Target, glutaredoxin-2 from Variola virus: MKNVLIIFGKPYCSICENVSEAVEELKSEYDILHVDILSFFLKDGDSSMLGDVKRGTLIGNFAAHLSNYIVSIFKYNPQTKQMAFVDINKSLDFTKTDKSLVNLEILKSEIEKANYGVWPPVTE

Starting antibody Fv: VH: QVQLVQSGAEVKKPGASVKVSCKASGYTFTNIFVHWVRQAPGQGLEWMGYIYVDLGFAKYAQNFQDRVTMTRDTSISTAYMELSRLRSDDTAVYYCARNSAEDGDFWLMGYWGQGTTVTVSS VL: DIVMSQSPSSLSASVGDRVTITCKSSQSLKASRGGQSRLAWYQQKPGKSPKLLIYWASNRASGVPDRFSGSGSGTDFTLTISSLQPEDFATYYCQQIYNGFTFGQGTKLEIK

The site spanned the target's Tyr12–Cys13 loop and the helix beginning at Ser14, together with Ile70 and the loop from Phe94 to Asp98. The antibody's heavy chain (HC) covered Ile15, Ile70 and Phe94, its light chain (LC) faced Glu17 and Asn18, and both reached Tyr12, Ser14 and Thr97. Antibody residues carry HC or LC and are numbered sequentially along each chain; unprefixed residues belong to the target. All structures and binding outcomes here were computed, not measured.

## Mutant 1

HC K59I + D105M was a far poorer predicted binder than the start. HC Asp105, in CDR-H3, had hydrogen-bonded to the side chain and backbone of Ser14 and paired backbone to backbone with Tyr12, while HC Lys59 had touched Thr95. The mutant could not be placed reliably. Aspartate suits the exposed amides at the start of a helix, so its loss was a plausible cause, though the two substitutions were not separated.

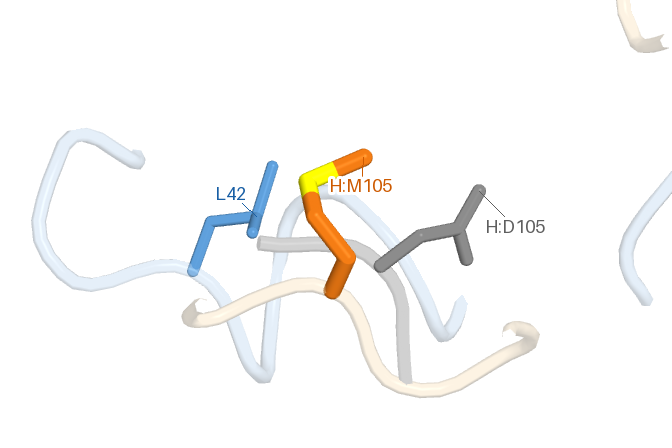
HC D105M near Leu42, with the old binder laid onto the new pose; the old side chain is gray, the new one orange and the target blue. Throughout, dashed lines are the polar contacts of just the one model drawn; only those that persist from model to model count as bonds in the text.

## Mutant 2

HC Y52I was predicted to impair binding severely. The CDR-H2 tyrosine had rested against Phe94, and with isoleucine the binding mode became uncertain. A shorter side chain that branches close to the backbone may have been unable to reach that ring.

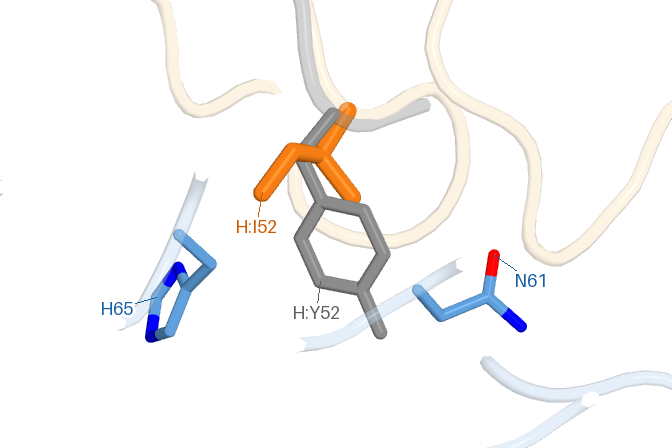
HC Y52I near Asn61 and His65, with the old binder laid onto the new pose.

## Mutant 3

Predicted binding was much weaker with HC W107Q. The CDR-H3 tryptophan had bridged Ser14 and Ile15 on one side and Phe94, Thr97 and Leu101 on the other. No dependable complex emerged with glutamine, which was probably too small and polar to fill that partly hydrophobic space.

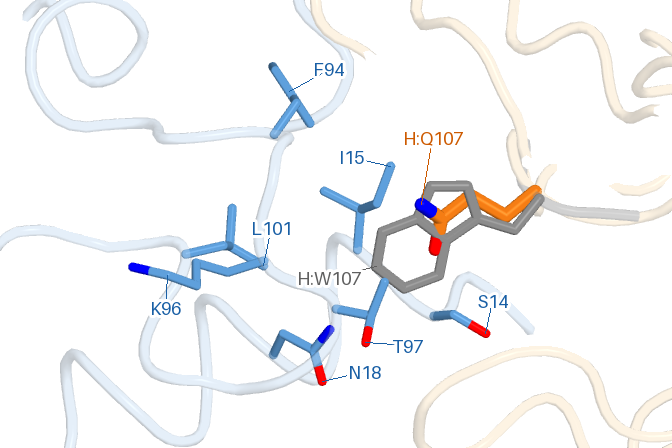
HC W107Q among Ser14, Ile15, Phe94, Thr97 and Leu101.

## Mutant 4

LC S32F + G34S came out ahead in the prediction and became the best design so far. In CDR-L1, LC Phe32 gave up the serine's side-chain hydrogen bond to Glu17, kept the backbone one, and lay along the helix against Ser20, Glu21 and Glu24. LC Ser34 bonded to Glu17 through both backbone and side chain, where glycine had made no lasting contact. The pair seemed to cover more helix while still satisfying the carboxylate, but neither substitution could be credited alone.

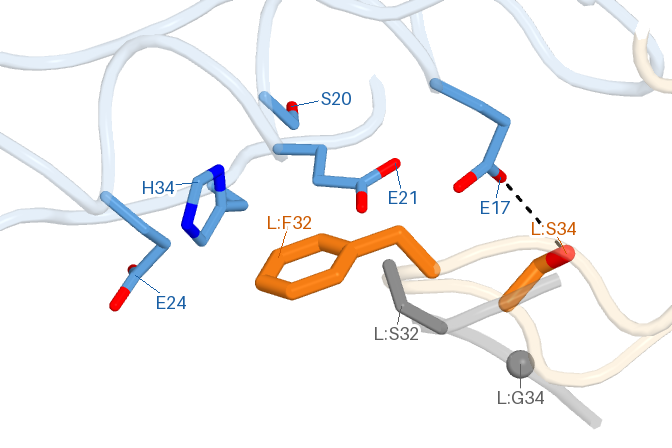
LC S32F + G34S beside Glu17, Ser20, Glu21, Glu24 and His34.

## Mutant 5

HC F33M + F57M left predicted binding about level with mutant 4 and was not kept. HC Met33 still touched Phe94 but lost Ile15, and HC Met57 held Phe94 while trading Thr95 for Asp93. HC Phe106 picked up Ile15 and Phe94, perhaps compensating for the missing rings.

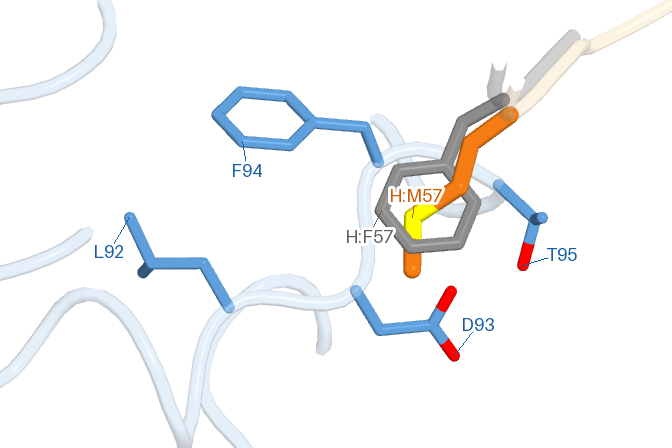
HC F57M beside Leu92, Asp93, Phe94 and Thr95.

## Mutant 6

LC F32Y + N99S was expected to be a weaker binder than mutant 4. LC Tyr32 reproduced the phenylalanine's contacts. In CDR-L3, LC Ser99 kept a hydrogen bond to Thr97 but no longer reached Asp98, and the backbone bond from LC Gly100 to Thr97 disappeared. This suggested that the cost lay in CDR-L3, without proving it.

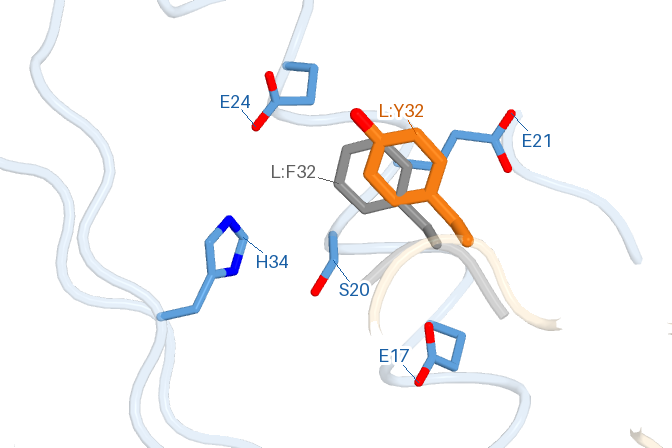
LC F32Y beside Glu17, Ser20, Glu21 and Glu24.

## Mutant 7

HC F106P made little difference to predicted binding and was set aside. Proline stayed against Ile70 and exchanged Cys13 for Ile15. A compact nonpolar ring apparently served these aliphatic neighbours about as well as an aromatic one.

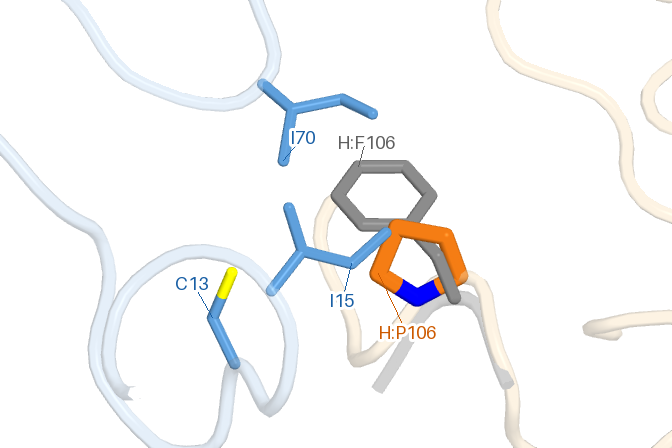
HC F106P with Cys13, Ile15 and Ile70.

## Mutant 8

With LC A31S, the prediction was essentially unchanged, and alanine stayed. Serine leaned on Glu17 just as alanine had, and its hydroxyl found no hydrogen-bond partner on the target. Elsewhere, new HC bonds to Lys10 and Thr95 came alongside lost packing at HC Phe57.

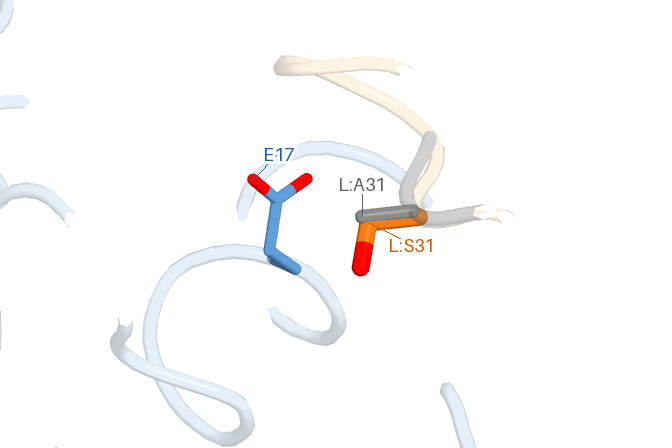
LC A31S next to Glu17.

## Mutant 9

HC D103T was predicted to improve binding slightly and joined LC S32F + G34S in the best design so far. Neither aspartate nor threonine made a persistent target contact from this CDR-H3 position, so the contacts did not explain the gain.

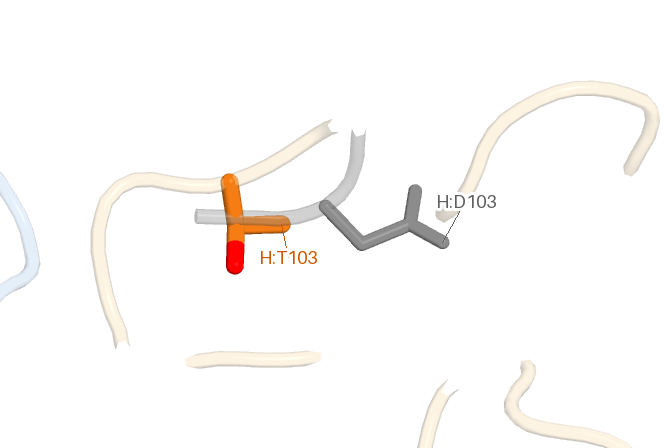
HC D103T, with no target residue close enough to be drawn.

## Mutant 10

LC R33Y came out about even with mutant 9 in the prediction and was dropped. Tyrosine retained the backbone bond to Glu17 and the contact with His34. It added a hydrogen bond to the His34 backbone but lost arginine's packing against Glu17 and Ser20, which may have been an even trade.

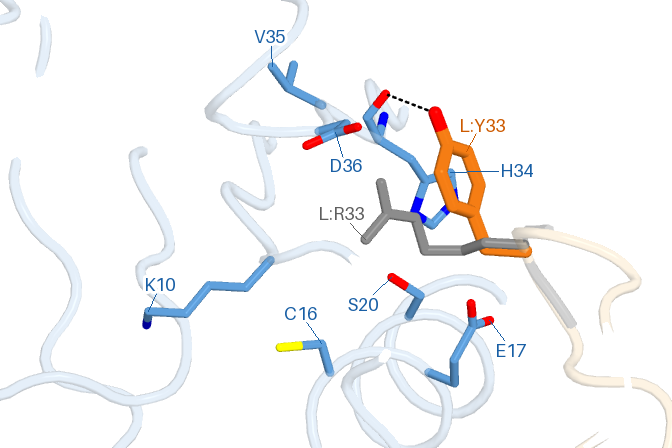
LC R33Y with Glu17, Ser20, His34 and neighbouring target residues.

## Mutant 11

Predicted binding held steady with HC Y52M, which was not carried forward. Methionine lay against Phe94 as tyrosine had. Set beside the isoleucine of mutant 2, this suggested that reach or shape mattered more here than an aromatic ring or a hydroxyl.

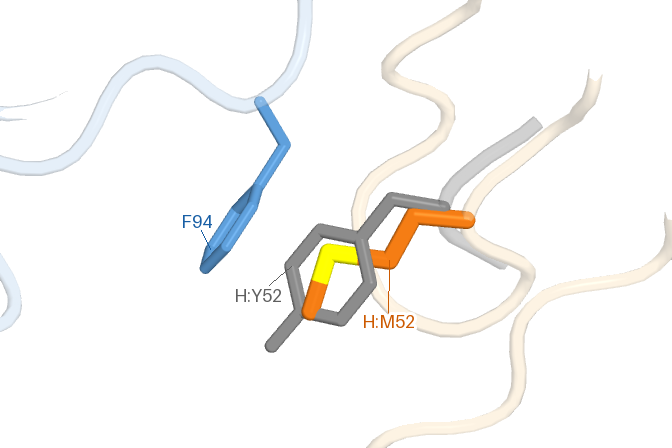
HC Y52M next to Phe94.

## Mutant 12

HC Y50F + LC A31Y fell far behind mutant 9 in the prediction. HC Tyr50, in CDR-H2, had hydrogen-bonded to the Phe94 backbone and touched Thr97, while LC Ala31 had sat against Glu17. The modelled complex was too uncertain to yield new contacts. Removing the HC hydroxyl, adding bulk to CDR-L1, or both could have been responsible.

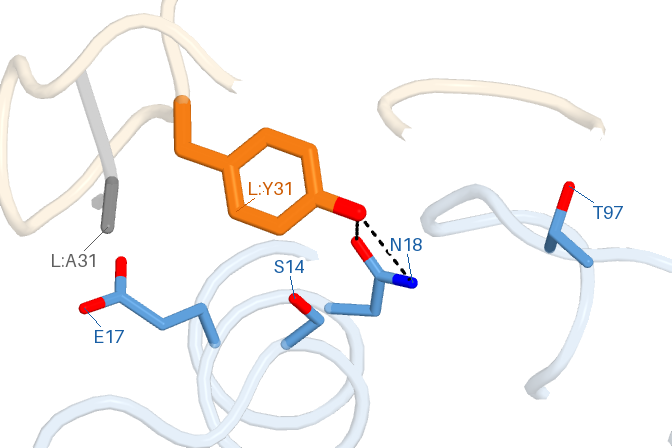
LC A31Y with Ser14, Glu17, Asn18 and Thr97.

## Mutant 13

HC D105K was expected to be a much weaker binder. A long, positive side chain replaced the short carboxylate that had held Ser14, and the antibody no longer had a well-defined position on the target. Lysine cannot accept hydrogen bonds as aspartate does, and this single substitution supported the idea that losing HC Asp105 had also hurt mutant 1.

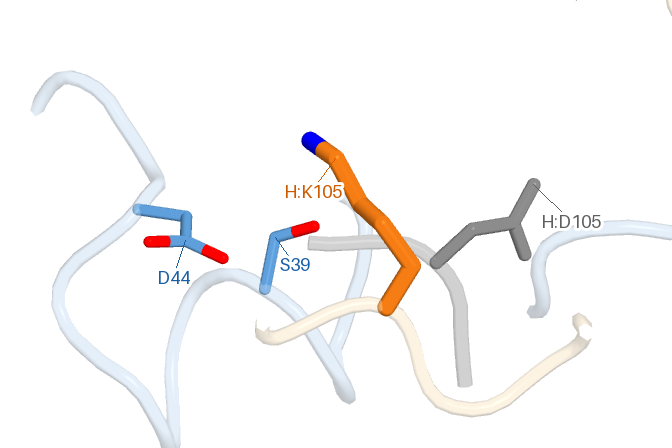
HC D105K near Ser39 and Asp44, with the old binder laid onto the new pose.

## Mutant 14

LC A31Y + W56V was a poorer predicted binder than mutant 9. LC Tyr31 added contacts with Ser14 and Asn18, including a hydrogen bond to the latter. In CDR-L2, however, LC Val56 kept only Tyr12, where tryptophan had also covered Cys13 and Glu17. HC Asp105 lost its bonds to the Tyr12 and Ser14 backbones, so either substitution may have disturbed the fit at the start of the helix.

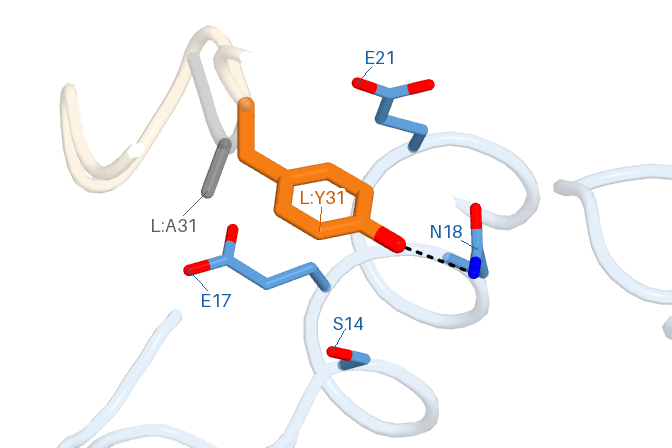
LC A31Y with Ser14, Glu17, Asn18 and Glu21.

## Mutant 15

LC N99H was predicted to impair binding. Asparagine had hydrogen-bonded to Thr97 and rested against Asp98, whereas histidine only grazed them. As in mutant 6, the LC Gly100 backbone lost its bond to Thr97, suggesting that asparagine helped seat this turn of CDR-L3.

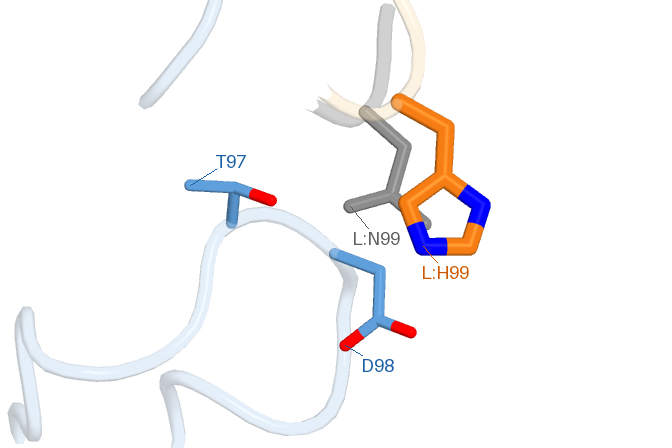
LC N99H beside Thr97 and Asp98.

## Mutant 16

Predicted binding was far weaker with LC F101Y. The CDR-L3 ring still met Thr97, but HC Tyr50 lost Thr97, HC Phe33 lost Ile15 and HC Phe57 lost Phe94, despite gains at HC Phe106. The added hydroxyl may have been hard to accommodate where the two chains converged, displacing neighbouring HC residues.

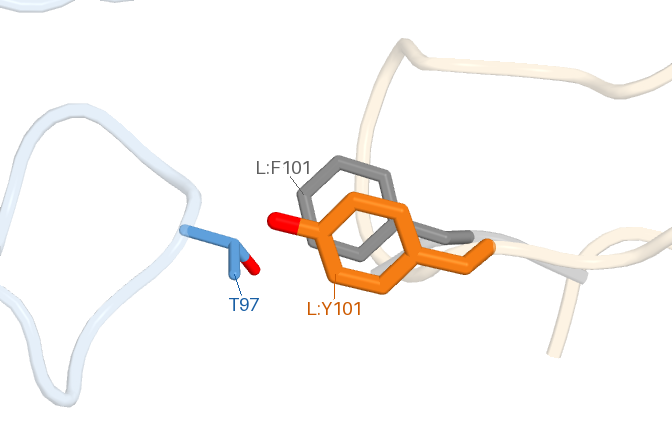
LC F101Y next to Thr97.

## Mutant 17

HC F57V came out slightly ahead of mutant 9 in the prediction and became the best design so far. The CDR-H2 valine stayed against Phe94 and let go of Thr95. A small hydrophobic side chain seemed sufficient, although the contacts did not show why it was preferred.

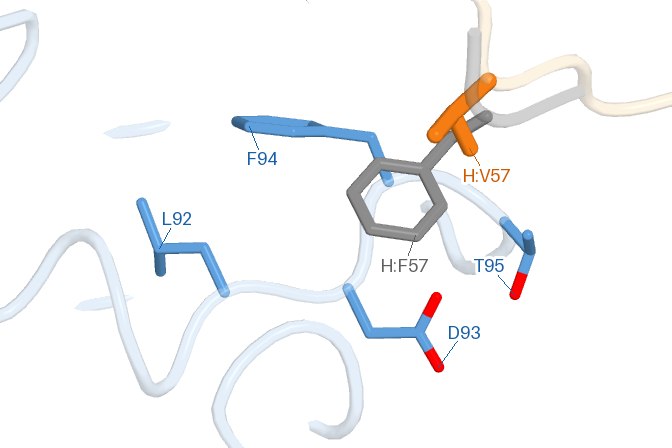
HC F57V beside Leu92, Asp93, Phe94 and Thr95.

## Mutant 18

LC F32Y + N59F was expected to bind about as well as mutant 17 and was not adopted. LC Tyr32 again matched the phenylalanine's helix contacts, while LC Phe59, in CDR-L2, touched Tyr12 without asparagine's hydrogen bond. New bonds from HC Thr30 and HC Asn31 to Asn68 may have offset the LC losses around Tyr12.

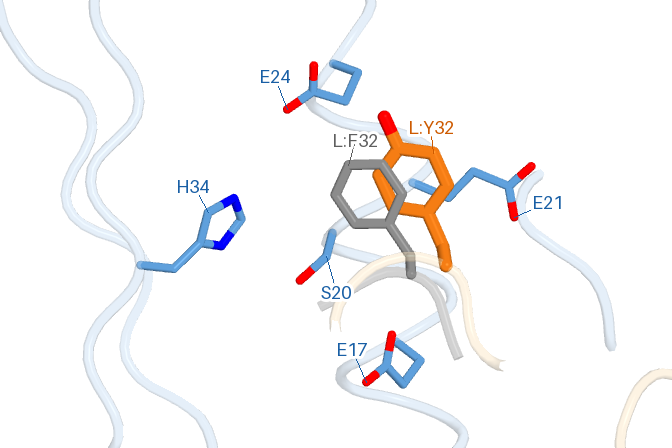
LC F32Y with Glu17, Ser20, Glu21, Glu24 and His34.

## Final design

Mutant 17 was the best overall, carrying HC F57V + D103T and LC S32F + G34S. It was a far better predicted binder than the start, and its interface was modelled with confidence.

Final sequence: VH: QVQLVQSGAEVKKPGASVKVSCKASGYTFTNIFVHWVRQAPGQGLEWMGYIYVDLGVAKYAQNFQDRVTMTRDTSISTAYMELSRLRSDDTAVYYCARNSAETGDFWLMGYWGQGTTVTVSS VL: DIVMSQSPSSLSASVGDRVTITCKSSQSLKAFRSGQSRLAWYQQKPGKSPKLLIYWASNRASGVPDRFSGSGSGTDFTLTISSLQPEDFATYYCQQIYNGFTFGQGTKLEIK

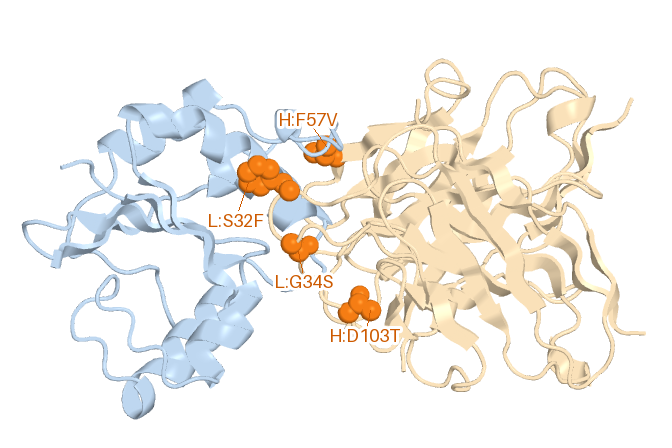
The whole final complex, with the target pale blue, the binder pale orange and the side chains that differ from the start as orange spheres.

At the centre of the site, the predictions favored a short hydrogen-bond acceptor, HC Asp105, at Ser14, and a large aromatic, HC Trp107, between Ile15 and Thr97. Along the helix they favored an aromatic ring at LC position 32 together with LC Ser34 bonding to Glu17, a pair that gave the clearest gain. Around Thr97 they preferred the amide of LC Asn99 and the plain ring of LC Phe101. HC Tyr50 and LC Trp56 also looked worth keeping, though each was replaced only alongside LC A31Y.

The hydrophobic patch allowed more variety. Phe94 accepted tyrosine or methionine at HC position 52 and a smaller valine at HC position 57, while Ile70 accepted phenylalanine or proline at HC position 106.

In the HC, the predictions argued against isoleucine at 52, lysine and probably methionine at 105, and glutamine at 107. In the LC, they argued against histidine and possibly serine at 99, tyrosine at 101 and, less certainly, tyrosine at 31.